Scientist: The target is HapK, a REDY-like protein from Atribacterota, or possibly one domain of it. The binder is a nanobody, and both chains are numbered sequentially.

Target sequence: MKQMQVIINLFNLKPGADAEEFKKWSKKVDQRTAPSQKGVYSLKVVELKKNDKGVNYQFAEIIKVLSNEAWEEALKTDEMIEVVKQWGKWGDSSSLVSWYGDLF

Starting nanobody: QVQLVESGGGLVQAGGTLKLSCAASGSFFPLLNMAWYRQAPGKQRELVASIEVSDSTNYADSVKGRFTISKDNAENTLYLRMNSLKPEDTAVYYCKAERGHYLPAGTYWGQGTQVTVSS

The predicted pose of the binder on its target:
């Protein structure tokens, strides 16, 4: 039985970034391009509204993949390299926290 | 795994110019966030300049307008052009690479290159 893998990223946008512009881009480009790659089942982004522990991130990103290796191969494509560059227009790389896990 | 090798350091007179290089291997270079740090004797290692996957750059206040970070994705190389060098720029300069958004790789450091600026 193959075990699918998940990447969970939490991040903020850069100060002054246009969150509505980011969300439109994310839906149209990021969330469509990533699943078009071999071994990538989905990429979904959640706008985080509230939590009860005082840890504040604006967005969570959930990437379901066949494997971490498949994800790395997807990232080597020209399409995905461009997506990563465009994300940087809004995304604050210094805020990024990532987990890699297995679905069970 | 990423291996980082710095070069281009040396002895230079105040007011001079150096260009540091950091050759990266064993990684997918275009998706790395990269930076230069430095450590002077008796001081903690400090950020000098950084460049993100997006080509967004950031500089320490002490080097703004004098230093320029850049990268060449075709050569898998990070650069630091240092103009108007001062004795206080004397330090070991380190190359750092870390994952950009989506990349699972960790944080990697080079072994450093010595820059010495004489008055």
């Amino acid at each position: 039985m193959k075990q699918m893998q998940v990447i969970i990223n939490l991040f903020n946008l850069k100060p002054g970034a246009d969150a509505e512009e980011f969300k439109k881009w994310s839906k149209k480009v990021d969330q469509r391009t990533a699943p078009s790659q071999k071994g990538v089942y989905s990429l979904k982004v959640v706008e985080l509204k509230k939590n009860d522990k005082g840890v504040n991130y604006q967005f969570a990103e959930i990437i379901k993949v066949l494997s971490n290796e498949a994800w790395e191969e997807a990232l080597k494509t020209d399409e995905m390299i461009e997506v990563v560059k465009q994300w940087g227009k809004w995304g604050d790389s210094s805020s990024l926290v990532s987990w890699y896990g297995d679905l069970f | 795994q990423v291996q980082l090798v710095e070069s281009g350091g040396g002895l230079v007179q105040a007011g001079g110019t150096l260009k540091l290089s950091c050759a990266a291997s064993g990684s997918f270079f275009p998706l790395l966030n990269m930076a230069w740090y430095r450590q002077a004797p008796g001081k903690q290692r400090e950020l000098v300049a950084s460049i993100e996957v997006s080509d967004s750059t950031n500089y320490a206040d002490s080097v703004k307008g004098r230093f320029t970070i850049s990268k060449d994705n075709a050569e898998n190389t990070l650069y630091l052009r240092m103009n108007s060098l001062k004795p206080e720029d004397t330090a070991v300069y380190y190359c750092k690479a870390e994952r950009g958004h989506y990349l699972p790789a960790g944080t990697y450091w080079g072994q450093g290159t010595q820059v010495t600026v004489s008055s």

Where does it sit?

Colleague: Against several helices and the strands beside them. Its CDR1 and CDR2 loops lie along the target's stretch from Leu75 to Gly88, while CDR3 reaches both helices and strands. All structures and binding effects here are computed, and none are measured.

Scientist: With that nanobody as the reference, what about Leu31→Gly with Glu52→Asp? Leu31, in CDR1, rests on the target's Leu75, Ile81 and Val84. Glu52, in CDR2, grazes target Lys14.

Colleague: The pair is predicted to diminish binding, and no reliable pose emerges. Glycine gives up hydrophobic contact and aspartate has less reach, so either could be responsible.

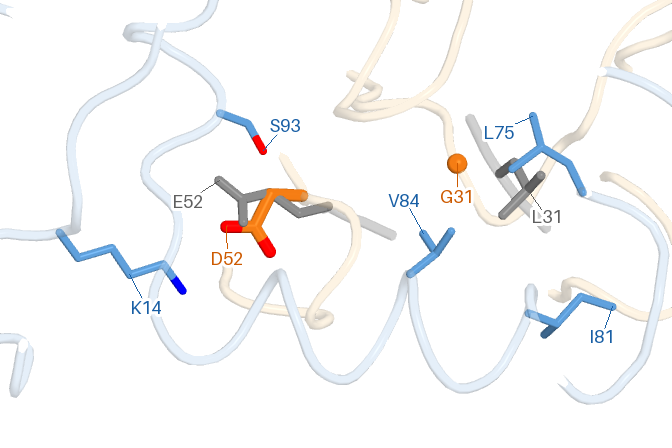
Leu31→Gly and Glu52→Asp near target Lys14, Leu75, Ile81 and Val84, with old side chains gray, new ones orange and target residues blue. In every panel, a dashed line is a polar contact in that particular model; the discussion ignores those that don't recur across predictions.

Scientist: And Asn33→Asp with Glu52→His? CDR1's Asn33 only brushes target Ser93, as Glu52 does Lys14.

Colleague: Predicted binding is weaker, with the placement uncertain. Losing an acid near the lysine might matter, but I can't separate the two substitutions.

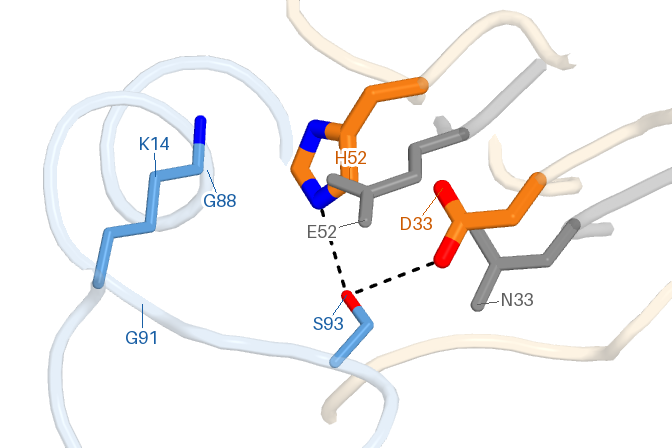
Glu52→His and Asn33→Asp near target Lys14 and Ser93.

Scientist: In CDR3, His101 lies against the target's Asn9, Phe11 and Trp87 and hydrogen-bonds to its Glu61. What does His101→Tyr do?

Colleague: The prediction is essentially unchanged. Tyrosine keeps Glu61 and Trp87, trading the other contacts for target Val84 and Leu96, while the binder's Tyr102 loses its own bond to Glu61. Gains and losses may cancel.

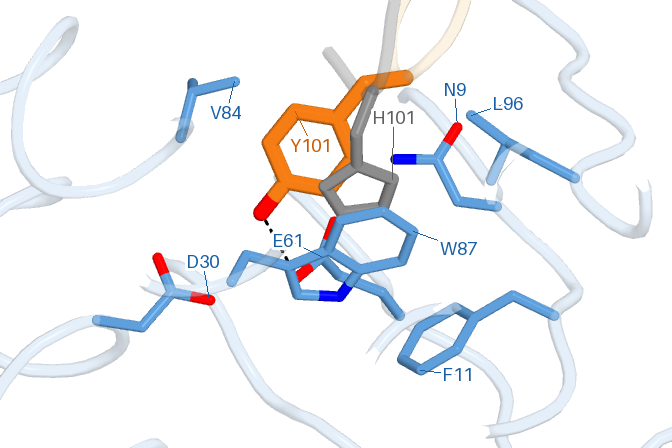
His101→Tyr among target Phe11, Glu61, Val84 and Trp87.

Scientist: Take Ser54→Ile with Tyr102→Leu. CDR2's Ser54 sits on target Gly88. Tyr102 hydrogen-bonds to the target's Asp30 and Glu61, shares a backbone hydrogen bond with Trp71, and contacts Leu43, Ile63, Leu75 and Val84.

Colleague: This design comes out far behind in the prediction, with no dependable pose. A branched hydrophobic residue might crowd Gly88, or the tyrosine might be missed.

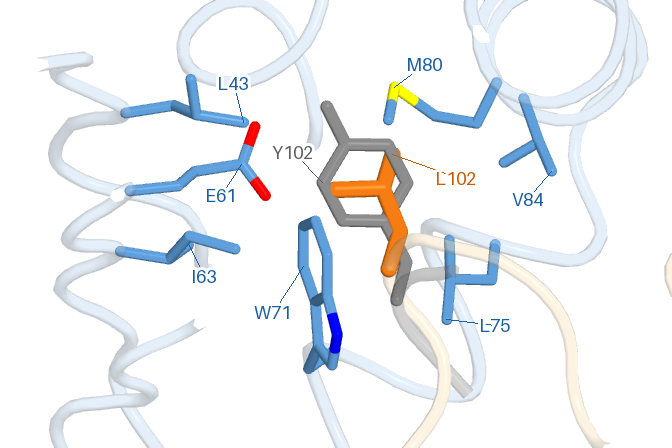
Tyr102→Leu near target Glu61, Trp71, Leu75 and Val84.

Scientist: Then Tyr102→Leu alone, replacing that same well-connected ring?

Colleague: Predicted binding holds about level. Leucine keeps the backbone bond and nestles against target Trp71, Leu75 and Val84, so the hydroxyl's bonds seem dispensable. That points to Ile54, alone or in combination, for the previous drop. The reference stays as it is.

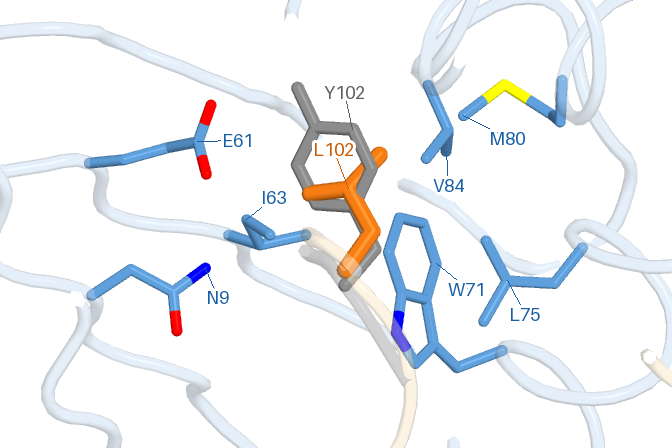
Tyr102→Leu beside target Trp71, Leu75 and Val84.

Scientist: What about Ala105→Pro, where the CDR3 alanine has no lasting contact with the target?

Colleague: It makes little difference to the prediction. Proline touches target Tyr100 and may stiffen the loop, but with no evident benefit here.

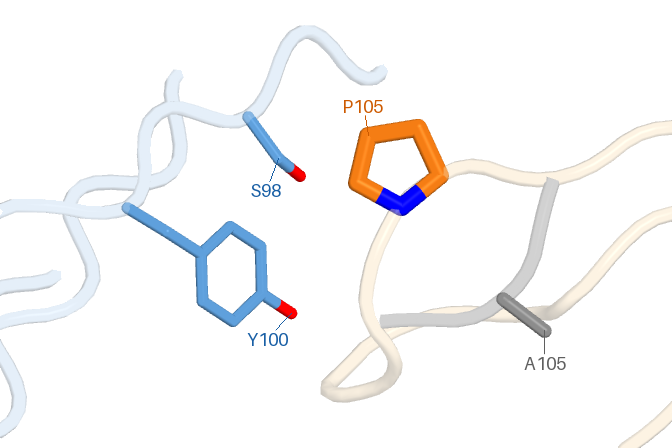
Ala105→Pro near target Ser98 and Tyr100, with the old binder laid onto the new pose.

Scientist: CDR3's Arg99 hydrogen-bonds to target Ser98. How does Arg99→Gly fare?

Colleague: About the same as the reference in the prediction. Glycine makes no stable contact, so that bond probably contributes little in this design.

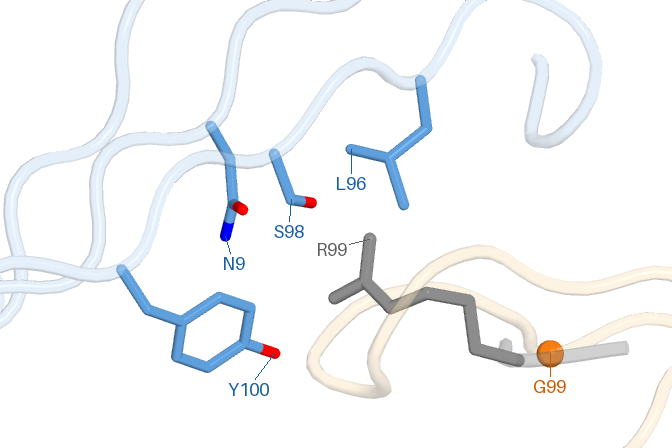
Arg99→Gly near target Leu96 and Ser98.

Scientist: In CDR2, Val53 leans on target Val84, and Ser54 on Gly88. What of Val53→Ile with Ser54→Asp?

Colleague: They come out behind in the prediction. Isoleucine adds contact with target Lys85, but aspartate only skims Lys85 and Gly88. Perhaps a charge suits this close approach to the helix poorly, though isoleucine's extra bulk could also contribute.

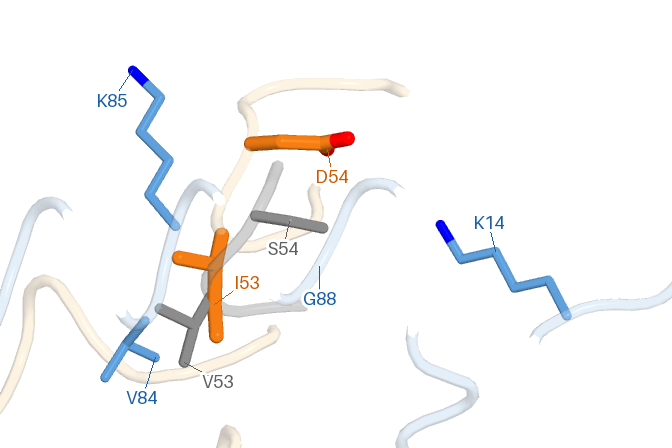
Val53→Ile and Ser54→Asp beside target Val84, Lys85 and Gly88.

Scientist: And Glu52→Asp with Pro104→Asn? The glutamate grazes target Lys14, and the CDR3 proline lies against target Tyr100.

Colleague: Weaker binding is predicted, and the pose is unresolved. Asparagine could loosen the loop and forfeit contact with the ring. Each design altering Glu52 has also fallen behind, but always with a second substitution present.

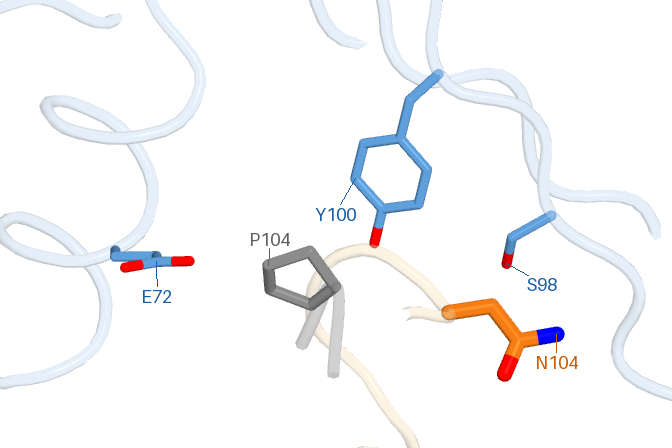
Pro104→Asn near target Ser98 and Tyr100, with the variant laid onto the earlier design's pose.

Scientist: Consider Asn33→Leu with Tyr102→Asp. Asn33 brushes target Ser93, while Tyr102 sits among the target's Ile63, Trp71, Leu75 and Val84.

Colleague: Together they are predicted to diminish binding, with no trustworthy pose. Burying an acid among hydrophobic residues, close to target Glu61, would plausibly be costly. Leu33 may share the blame.

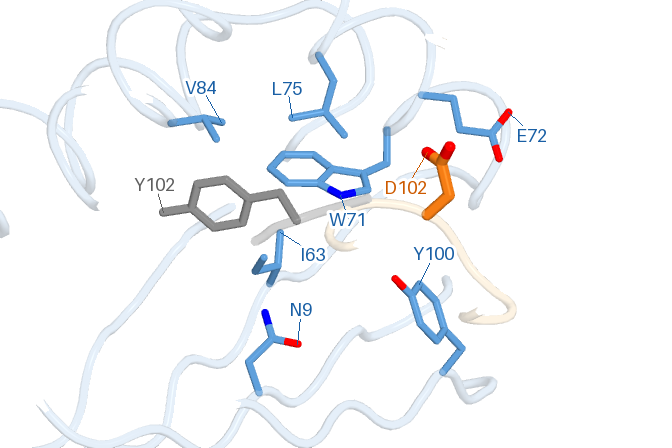
Tyr102→Asp near target Ile63, Trp71, Leu75 and Val84, with the variant laid onto the earlier design's pose.

Scientist: What does Leu31→Trp do, where leucine meets the target's Leu75, Ile81 and Val84?

Colleague: The design falls behind in the prediction and finds no convincing placement. Tryptophan is also hydrophobic, so its size or shape is the likely problem.

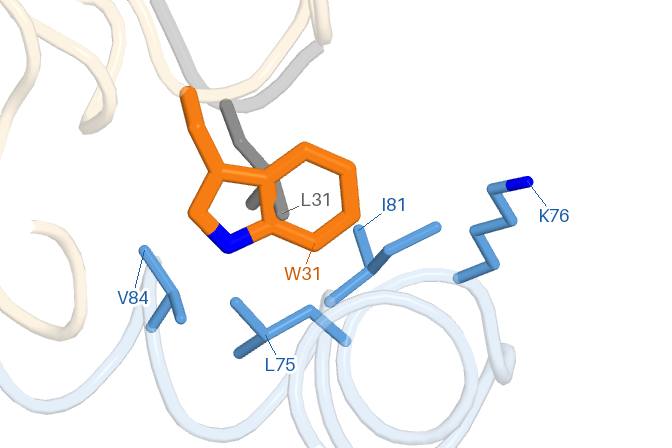
Leu31→Trp beside target Leu75, Ile81 and Val84.

Scientist: How about Ser54→Asn with Ala105→Pro? The serine rests on target Gly88, and the alanine has no steady partner.

Colleague: This pair is predicted to boost binding, and both carry forward into a new reference. Asn54 contacts target Lys85 and Gly88 and hydrogen-bonds to the Gly88 backbone, which a neutral amide is well suited to do. Pro105 lies against target Ser98. Since proline alone changed little, asparagine probably helps, though it may need its partner.

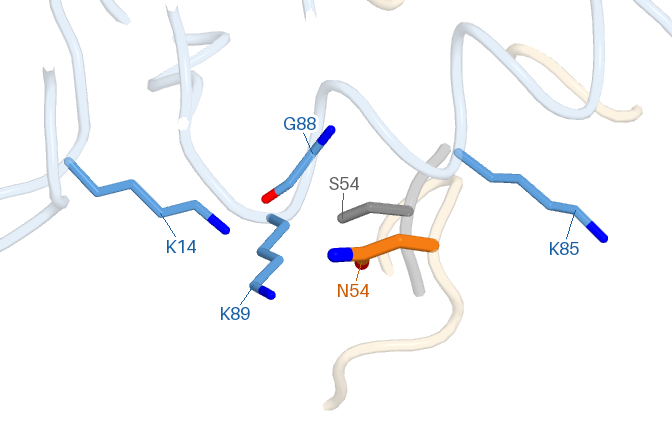
Ser54→Asn beside target Lys85 and Gly88.

Scientist: What does Tyr102→Leu do in this reference? The tyrosine now bonds to target Asp30 but not Glu61, keeps its backbone bond with Trp71, and adds Met80 to its hydrophobic neighbors.

Colleague: Here predicted binding is stronger, and Leu102 joins the reference. It retains the backbone bond and the contacts with target Trp71, Leu75 and Val84. Those match its contacts when it was neutral, so they don't explain the gain. The effect evidently depends on the rest of the binder.

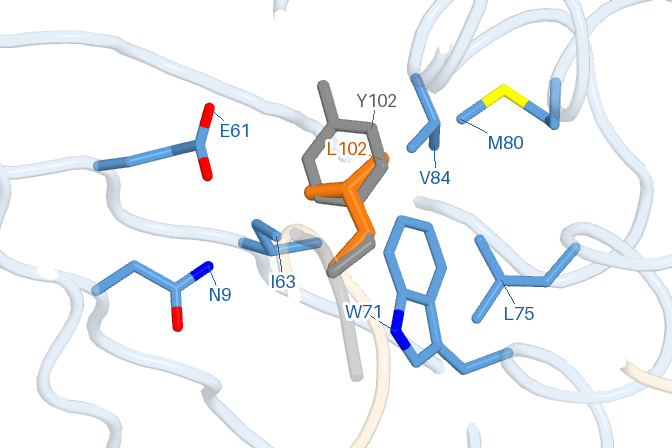
Tyr102→Leu among target Trp71, Leu75, Met80 and Val84.

Scientist: Take Val53→Phe with His101→Tyr. Val53 now touches the target's Val84 and Lys85. His101 contacts its Phe11, Trp87 and Leu96 and bonds to Glu61.

Colleague: Predicted binding is much weaker. Phe53 spreads onto target Trp87 and Gly88, and Tyr101 bonds to Asp30 and Glu61. However, the binder's Leu31 loses target Leu75, and its Asn54 no longer packs against Gly88. Tyr101 was tolerated earlier, so I suspect the phenylalanine crowds its neighbors.

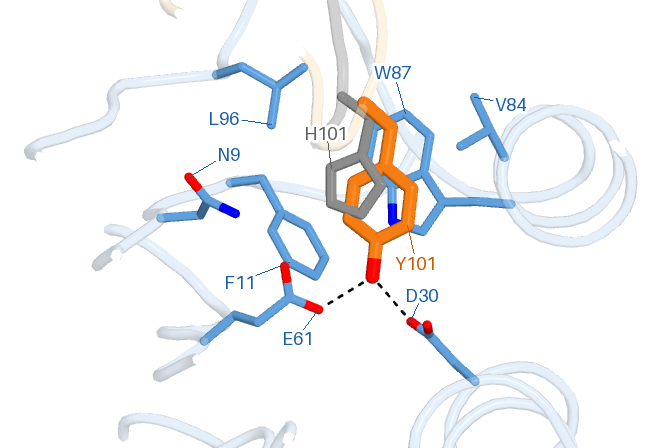
His101→Tyr near target Asp30, Glu61, Val84 and Trp87.

Scientist: And His101→Gly, removing the ring that meets target Phe11, Glu61, Trp87 and Leu96?

Colleague: That is predicted to diminish binding sharply. Glycine makes only glancing contacts and loses the Glu61 bond. The binder's Val53, Asn54 and Pro104 also lose their packing on target Val84, Gly88 and Tyr100, respectively. A ring here seems to anchor the wider interface.

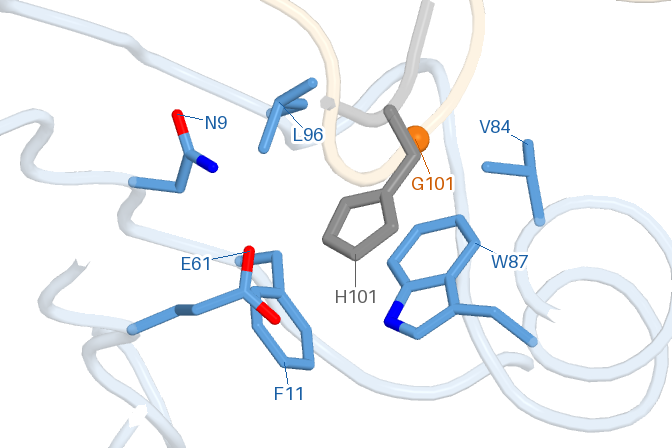
His101→Gly near target Phe11, Glu61 and Trp87.

Scientist: What about Ser56→Asp with His101→Tyr? CDR2's Ser56 has no persistent contact, and His101 holds target Glu61 while touching Phe11, Trp87 and Leu96.

Colleague: The design comes out ahead in the prediction and becomes the reference. Asp56 forms a salt bridge with target Lys14. Tyr101 hydrogen-bonds to the target's Asp30 and Glu61, with its ring against Val84 and Trp87. Both look chemically well matched, and I can't assign the gain to one.

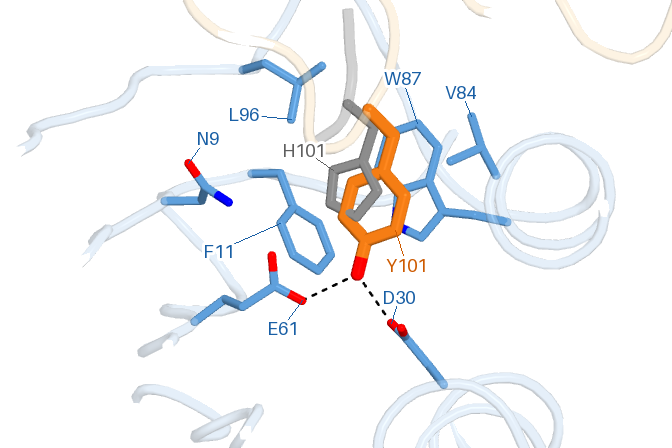
His101→Tyr among target Asp30, Glu61, Val84 and Trp87.

Scientist: Consider Asn54→Glu with Tyr101→Phe. Asn54 bonds to the backbone of target Gly88, and Tyr101 to target Asp30 and Glu61.

Colleague: Predicted binding drops steeply, and no reliable pose remains. Glutamate lacks the amide's hydrogen-bond donor, and phenylalanine lacks the hydroxyl that faced the two acids. Either loss could matter.

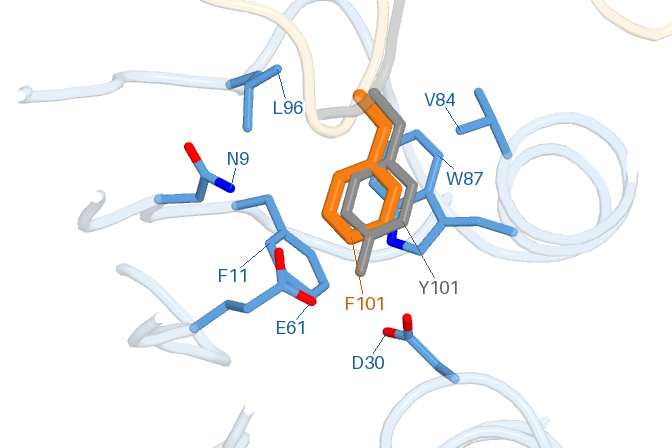
Tyr101→Phe near target Asp30, Glu61 and Trp87.

Scientist: And Phe28→Ser with Leu102→Gln? CDR1's Phe28 covers the target's Glu72, Leu75 and Lys76, while Leu102 sits against its Trp71, Leu75 and Val84.

Colleague: This one comes out behind in the prediction. The pose shifts, leaving Ser28 just grazing target Lys76 and Gln102 grazing Glu72 and Leu75. The binder's Arg99 leaves target Ser98 for a salt bridge with Glu72, and its Tyr101 loses the Asp30 bond. Making both residues polar probably loosens the hydrophobic grip around Leu75.

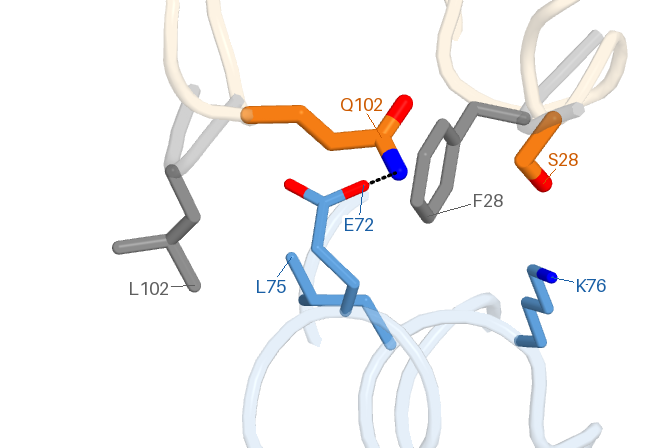
Leu102→Gln and Phe28→Ser near target Glu72, Leu75 and Lys76, with the old binder laid onto the new pose.

Scientist: What of Pro30→Ile with Arg99→Val? CDR1's Pro30 touches target Ile81, and Arg99 lies along target Leu96 and bonds to Ser98.

Colleague: Far weaker binding is predicted. Ile30 keeps Ile81 and adds target Lys85, Val99 has no steady contact, and target Leu75 loses the binder's Leu31 while gaining its Leu103. Glycine at 99 was tolerated in the starting design, so the lost bond alone is a doubtful explanation. Removing the proline may reshape CDR1, or branched valine may strain CDR3.

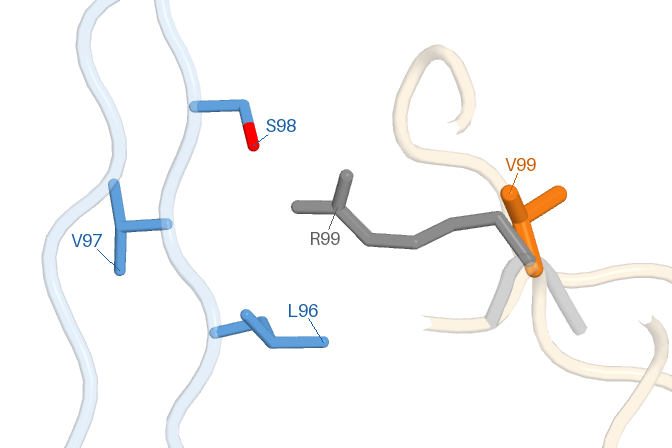
Arg99→Val near target Leu96, Val97 and Ser98.

Scientist: Which design is best overall?

Colleague: The one carrying Ser54→Asn, Ser56→Asp, His101→Tyr, Tyr102→Leu and Ala105→Pro. Its predicted binding is much stronger than the starting nanobody's, and its interface is modelled with confidence.

Final nanobody: QVQLVESGGGLVQAGGTLKLSCAASGSFFPLLNMAWYRQAPGKQRELVASIEVNDDTNYADSVKGRFTISKDNAENTLYLRMNSLKPEDTAVYYCKAERGYLLPPGTYWGQGTQVTVSS

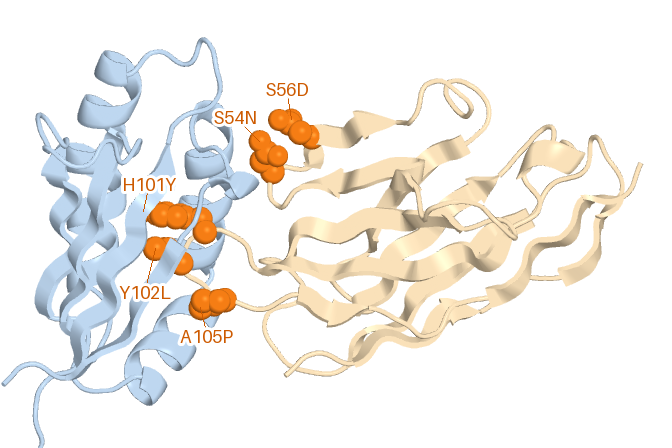
The final complex, with the target pale blue, the binder pale orange and side chains that differ from the start as orange spheres.

Scientist: So what does this target want from a binder?

Colleague: The predictions favor a ring at binder position 101 that can donate a hydrogen bond to target Glu61, with tyrosine also reaching Asp30. They favor leucines at 31 and 102, accompanied by Phe28 and Pro30, over the target's hydrophobic surface of Trp71, Leu75, Ile81 and Val84. In CDR2, they favor a compact Val53, an amide at 54 for the target's Gly88 backbone, and acids at 52 and 56, which both pair with target Lys14 in the final model. Prolines at 104 and 105 suit target Tyr100 and Ser98.

The clearest things to avoid are glycine at 101 and tryptophan at 31. With less certainty, because these came in pairs, the predictions also disfavor extra bulk at 53, isoleucine or an acid at 54, aspartate or glutamine at 102, and replacing Pro30 and Arg99 with isoleucine and valine.